# Substitutions in a minibinder against a BTB domain-containing protein

The target is a BTB domain-containing protein from Poaceae.

Target sequence: MKEGKEDMKPEVFKALLRFAYTGLLPETRKDQDVTCQHLLVAADRYGMRRLKLICEEKLCECINVGSAAIVLALAEQHRCEGLKKACFDFLAAPANLRAVVATEGFQHLSRSCPSLMAEVITMSLGIS

Starting binder sequence: NLSKKKLSPSELIWEGLQILKDFYQQQKKDGKPFDEKGLKKYMKENDFSEDMKKFLLFNFHLHMQ

This is the structural model for those sequences.
């Protein structure tokens, strides 16, 4: 019973329960962006639309070179259009794109997410 | 690039994206189509490595989907 539905980290589970009980999340810190990624996944899985939107907004605020590819992949998988746009806005700066291409997250994305790779190529060509 | 005899995966991606952009701009300037025949001609004229040629064709096709 530890795989699939039951593989949630304790801190993510506690945050999910607190939100369900109180309607509140604590202030997001830079070192909590991974927790917010997991909360986004959990919120989408359990149909918690308000929590999902809160997680999307928090993740938009902390997109950086280290997280951009991971967050972009999550946004595509969980149909987070605003978050996806924020990721592409970040990547539209050539220095940011060059730095993100060097990350392990982008290497994984380039192999596993052909639709996103196609969009990255289109953006880098300057077509749109 | 002689100083980089073998490109890392990330360098190949970055350089390949720049090459595709250059090819696109050249075709646009010349009034020529952005198509596979044009890309193959471009690659022949520029003598890219085999790894780079495979990257360019694969990612060109991703874009064209």
């Amino acid at each position: 019973m530890k795989e699939g539905k039951e593989d949630m980290k304790p801190e993510v589970f506690k945050a999910l329960l607190r939100f369900a009980y109180t309607g509140l999340l604590p202030e997001t810190r830079k070192d909590q962006d991974v927790t917010c990624q997991h909360l986004l996944v959990a919120a989408d899985r359990y149909g918690m639309r308000r929590l999902k939107l809160i997680c999307e907004e928090k993740l938009c605020e902390c997109i950086n070179v280290g997280s951009a590819a991971i967050v972009l992949a999550l946004a595509e998988q969980h149909r987070c259009e605003g978050l996806k746009k924020a990721c592409f806005d970040f990547l539209a700066a050539p220095a940011n794109l060059r730095a993100v291409v060097a990350t392990e997250g982008f290497q994984h994305l380039s192999r596993s997410c052909p639709s996103l790779m196609a969009e990255v190529i289109t953006m880098s060509l300057g077509i749109s | 690039n002689l100083s980089k005899k073998k490109l890392s995966p990330s360098e190949l991606i970055w350089e390949g994206l720049q090459i595709l952009k250059d090819f696109y701009q050249q075709q646009k300037k010349d009034g020529k189509p952005f198509d596979e025949k044009g890309l193959k001609k471009y690659m022949k004229e520029n003598d890219f490595s085999e790894d780079m040629k495979k990257f360019l064709l694969f990612n060109f096709h991703l874009h064209m989907q």

Every structure, and every gain, loss or neutral effect reported here, is a computational estimate rather than a measurement.

## Mutant 1: I13K

The starting binder is the first template. I13K puts lysine in place of a helix 1 isoleucine that rests against target V101 and F106. Predicted verdict: strongly destabilizing for binding. The mutant has no reliable placement on the target, probably because burying a charge against these nonpolar residues is costly.

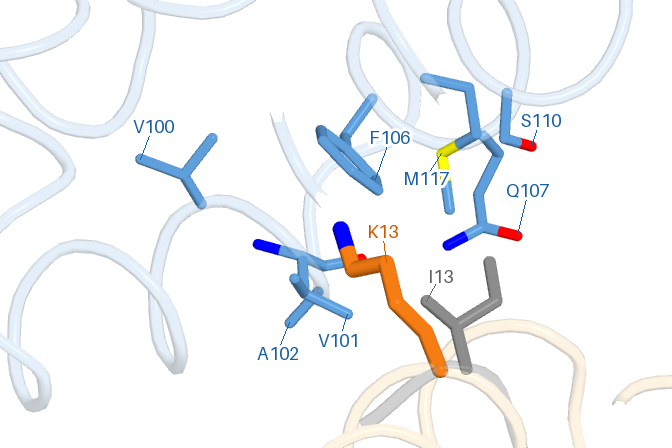
I13K overlaid on the template's pose, with the old side chain gray, the new one orange, and target residues including V101 and F106 blue. In every panel, a dashed line is a polar contact in that particular model; only those that persist from model to model count as bonds in the text.

## Mutant 2: D22A

D22A removes a helix 1 aspartate that has no lasting contact with the target. From what the model says, it likely enhances binding, and the mutant becomes the template. A22 also stays off the interface, but binder I13 gains contact with target Q107. Alanine's preference for helices may help indirectly.

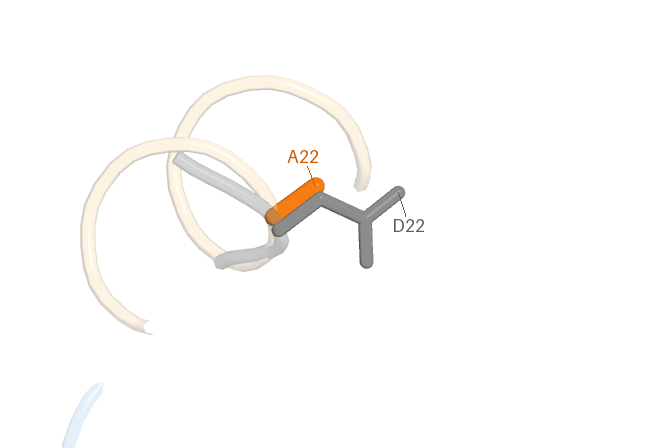
D22A, with no target residue near enough to draw.

## Mutant 3: S10A

S10A takes the hydroxyl from a helix 1 serine lying against target A102. In the prediction, it appears to compromise binding and is set aside. A10 still meets A102, so the contacts do not explain the loss.

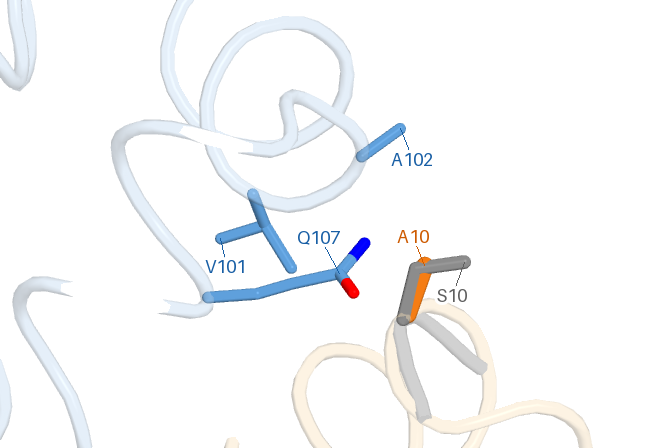
S10A beside target V101, A102 and Q107.

## Mutant 4: P9S

P9S replaces a helix 1 proline that grazes target Q107. Computed verdict: about neutral for binding, so the template keeps P9. Serine makes the same glancing contact, suggesting that this position contributes little.

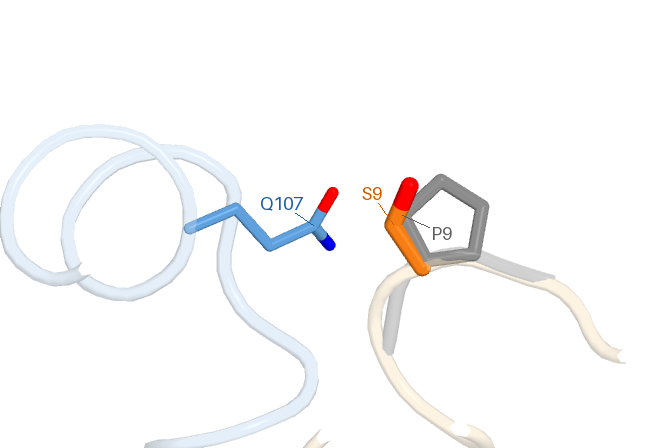
P9S beside target Q107.

## Mutant 5: L17Q

L17Q puts a polar amide in helix 1 where leucine meets target I121. According to the model, it likely diminishes binding greatly, and L17 stays. No dependable complex emerges. Glutamine is close to leucine in size, so its polarity is the probable problem.

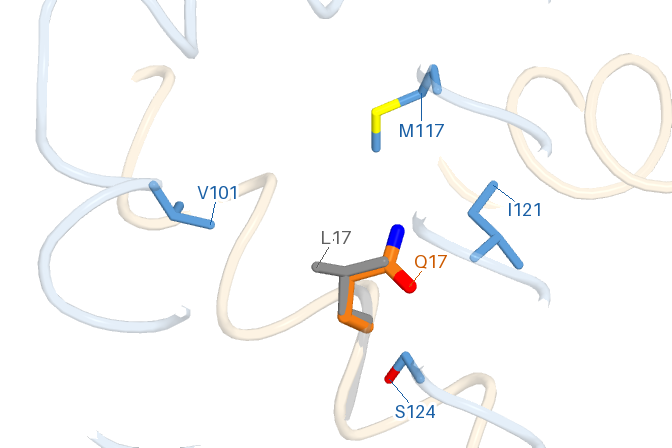
L17Q overlaid on the template's pose, near target V101, M117, I121 and S124.

## Mutant 6: K21A

K21A shortens a helix 1 lysine that only brushes target S124 and L125. As modelled, it appears to compromise binding severely and is dropped. The binder's placement becomes uncertain, which such light contacts do not explain. Lysine's length or charge may matter more than they suggest.

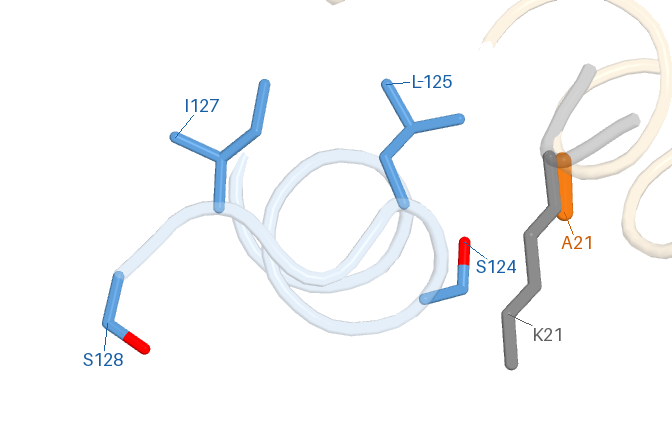
K21A near target S124, L125, I127 and S128.

## Mutant 7: L17F

L17F swaps the leucine against target I121 for a larger aromatic residue. Predicted verdict: destabilizing for binding, so L17 remains. The ring reaches target V101, F106, M117 and V120 as well as I121. Touching more need not mean fitting better, and the rigid ring may crowd a space that suits leucine.

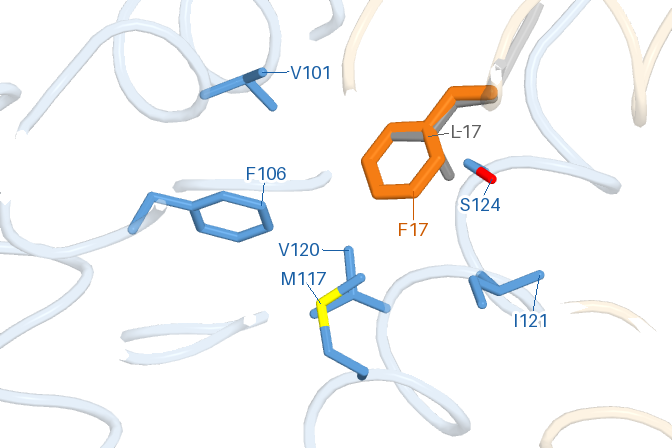
L17F among target V101, F106, M117, V120 and I121.

## Mutant 8: W14V

W14V shrinks the helix 1 tryptophan that covers target L97, R98 and V101. The model indicates that it likely diminishes binding sharply, and W14 is retained. The mutant finds no convincing bound position. Valine is probably too short to span this surface, and it also favors helices less.

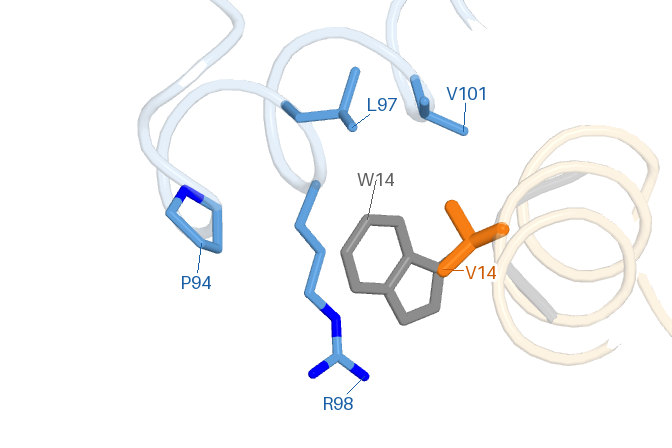
W14V overlaid on the template's pose, near target P94, L97, R98 and V101.

## Mutant 9: S10A, G38A and N59A

Alanine replaces S10, which touches target A102; G38, off the interface in helix 2; and N59, which meets target I121 from helix 3. In the prediction, the combination appears to boost binding, and it becomes the template.

A10 and A59 keep the same partners, and A38 has none. Binder L20 gains contact with target L125, binder F55 with target M117, and binder L62 with target I121. Meanwhile binder I13, W14 and H63 lose target Q107, V101 and I121, respectively. Alanine may steady helix 2 and suit nonpolar I121 better than asparagine does. No single substitution can be credited, and S10A alone was unfavorable.

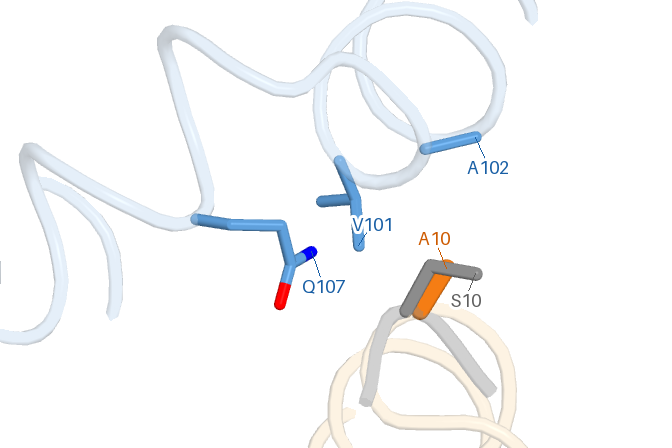
S10A in the combined mutant, beside target V101, A102 and Q107.

## Mutant 10: I13K, L17Y and K21W

These substitutions run along helix 1, where I13 meets target V101 and F106, L17 meets target I121, and K21 meets target L125. Computed verdict: strongly destabilizing for binding, and none is kept. No reliable complex forms in the model. I13K was very damaging alone and could suffice, so the effect of the aromatics is unresolved here.

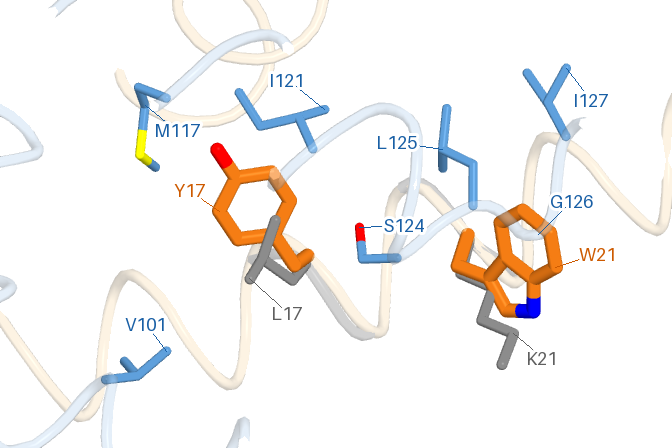
K21W and L17Y overlaid on the template's pose, near target V101, I121 and L125.

## Mutant 11: L17E, A59Q and L62D

Acids replace L17 and L62, and an amide replaces A59. All the old residues touch target I121, and L62 also touches target M117 and A118. From what the model says, the set likely diminishes binding greatly, and the template stands. The bound position is lost, plausibly because charged and polar groups must shed water to cover this nonpolar patch. Their separate effects are unknown.

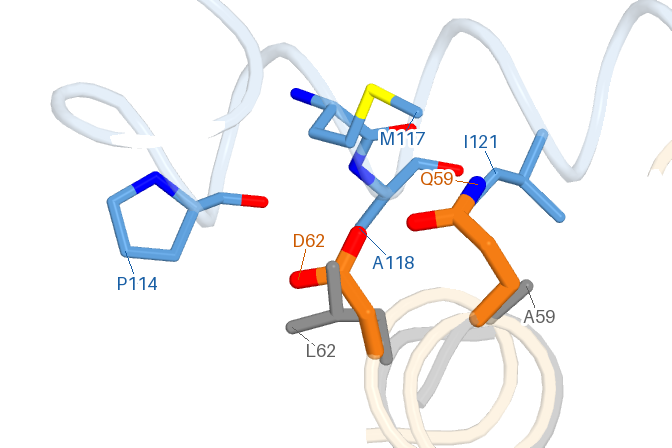
L62D and A59Q overlaid on the template's pose, near target P114, M117, A118 and I121.

## Mutant 12: A10S, A38G and H63F

A10S, beside target A102, and A38G, off the interface, restore starting residues. H63F replaces a helix 3 histidine that lies against target T122 and L125 and hydrogen-bonds to T122. As modelled, the set appears to compromise binding severely and is discarded.

S10 still touches A102, and G38 stays clear. Binder F63 contacts target I121, T122, L125 and I127 but cannot make the hydrogen bond. That loss may contribute, as may a more flexible helix 2.

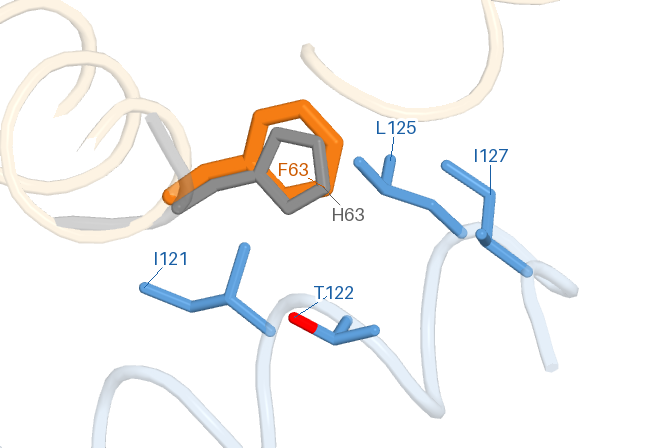
H63F beside target I121, T122, L125 and I127.

## Mutant 13: L17Y

L17Y, now alone, replaces the leucine against target I121. Predicted verdict: strongly destabilizing for binding, so leucine stays. Unlike L17F, this mutant has no well-defined placement. Tyrosine probably adds the cost of a buried hydroxyl to that of a bulky ring.

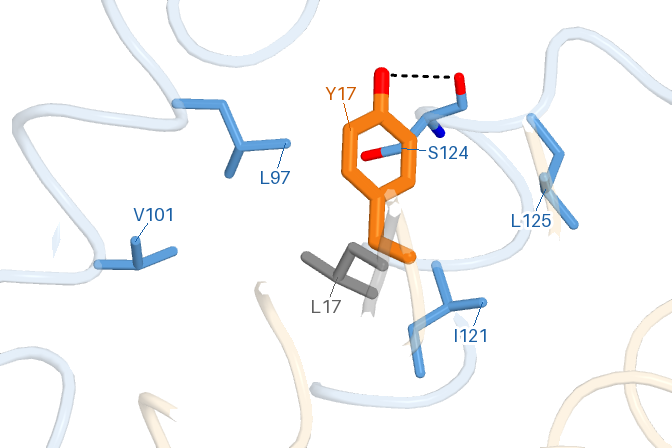
L17Y near target L97, V101, I121, S124 and L125.

## Mutant 14: F55W

F55W enlarges a helix 3 aromatic residue resting on target M117. According to the model, it likely enhances binding, and the mutant becomes the template. W55 only skims M117, so target contacts do not explain the gain. The larger ring might support the binder's own fold.

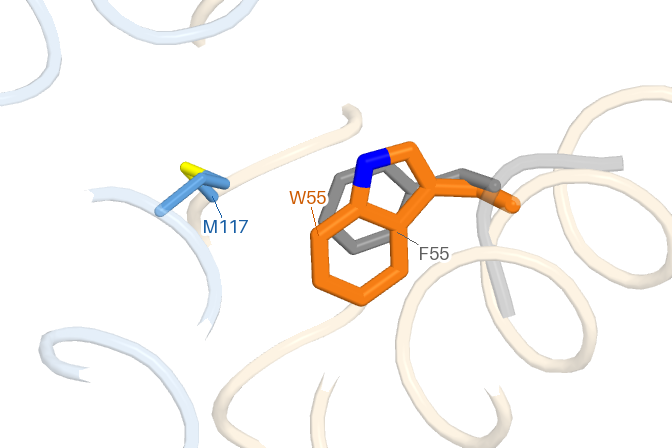
F55W beside target M117.

## Mutant 15: L17M, L20H and K21Y

This helix 1 set changes L17, against target I121, along with L20 and K21, both against target L125. In the prediction, it appears to compromise binding heavily and is not carried forward. The binder cannot be placed reliably. A polar histidine and a bulky tyrosine may fit poorly around L125, though methionine's part cannot be separated.

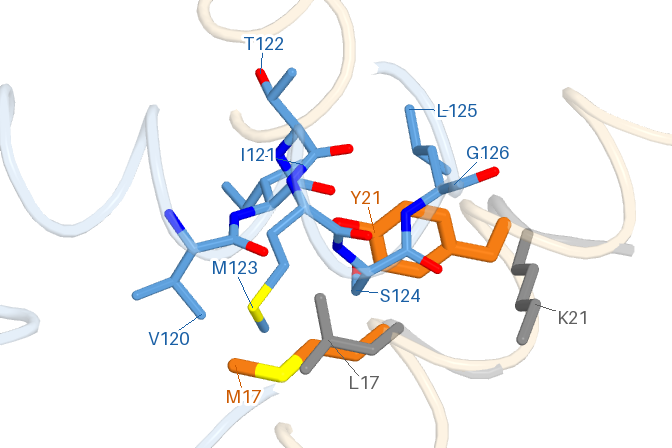
L17M and K21Y overlaid on the template's pose, near target I121, S124 and L125.

## Mutant 16: K21R

K21R keeps the positive charge where lysine lies along target L125. Computed verdict: about neutral for binding, and the template retains K21. R21 touches target S124, L125 and I127 and hydrogen-bonds to the I127 backbone, while binder Q25 bonds to the target L125 backbone. These additions bring no clear gain. Taken with K21A, this suggests that a long, positive side chain is what counts.

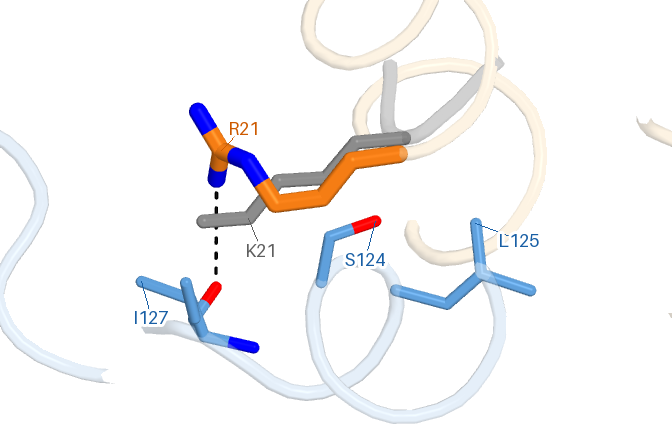
K21R beside target S124, L125 and I127.

## Mutant 17: Y24E

Y24E puts an acid in place of the helix 1 tyrosine covering target L125 and I127. The model indicates that it likely diminishes binding, so Y24 stays. E24 makes only faint contact with L125, and binder loop residue F34 loses its own contact there. The tyrosine ring probably helps hold this nonpolar cluster together.

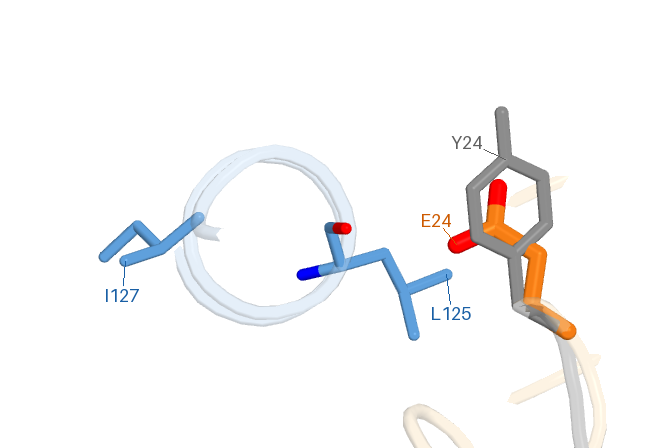
Y24E beside target L125 and I127.

## Mutant 18: L17S

L17S puts a small polar residue where leucine meets target I121. As modelled, it appears to compromise binding severely and is dropped. No trustworthy complex results, probably because serine leaves a gap and offers a hydroxyl to a nonpolar surface.

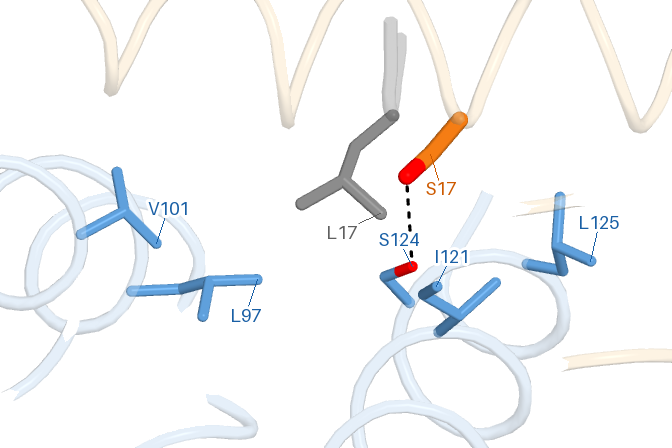
L17S near target L97, V101, I121, S124 and L125.

## Final design: S10A, D22A, G38A, F55W and N59A

Mutant 14 is the best design overall and is predicted to bind far better than the start, with a confidently modelled interface.

Final sequence: NLSKKKLSPAELIWEGLQILKAFYQQQKKDGKPFDEKALKKYMKENDFSEDMKKWLLFAFHLHMQ

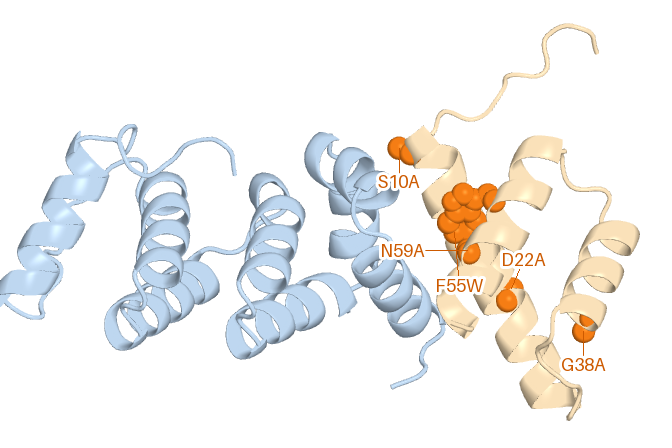
The whole final complex, with the target pale blue, the binder pale orange, and side chains that differ from the start as orange spheres.

## What the predictions favor

The predictions favor a mostly nonpolar face built from binder helices 1 and 3. Helix 1 supplies an aliphatic I13 for target V101 and F106, a broad W14 for target L97 and R98, and L17 for target I121. Leucine outperforms every replacement tried alone at position 17, whether polar or aromatic. Binder L20, Y24 and F34 gather around target L125, alongside a long, positive residue at position 21, either lysine or arginine.

On helix 3, the favored design sets A59 and L62 against target I121, with L62 also covering target M117 and A118, and keeps H63 hydrogen-bonded to target T122. Evidence for these positions, and for L20, comes only from combined substitutions. Gains also arise with little or no target contact, through alanine at binder position 22 and tryptophan at 55.

The predictions argue against putting charged or polar groups in place of the nonpolar contact residues, shortening W14 or K21, and adding a ring at position 17. Extra contacts alone are no reason to expect tighter binding.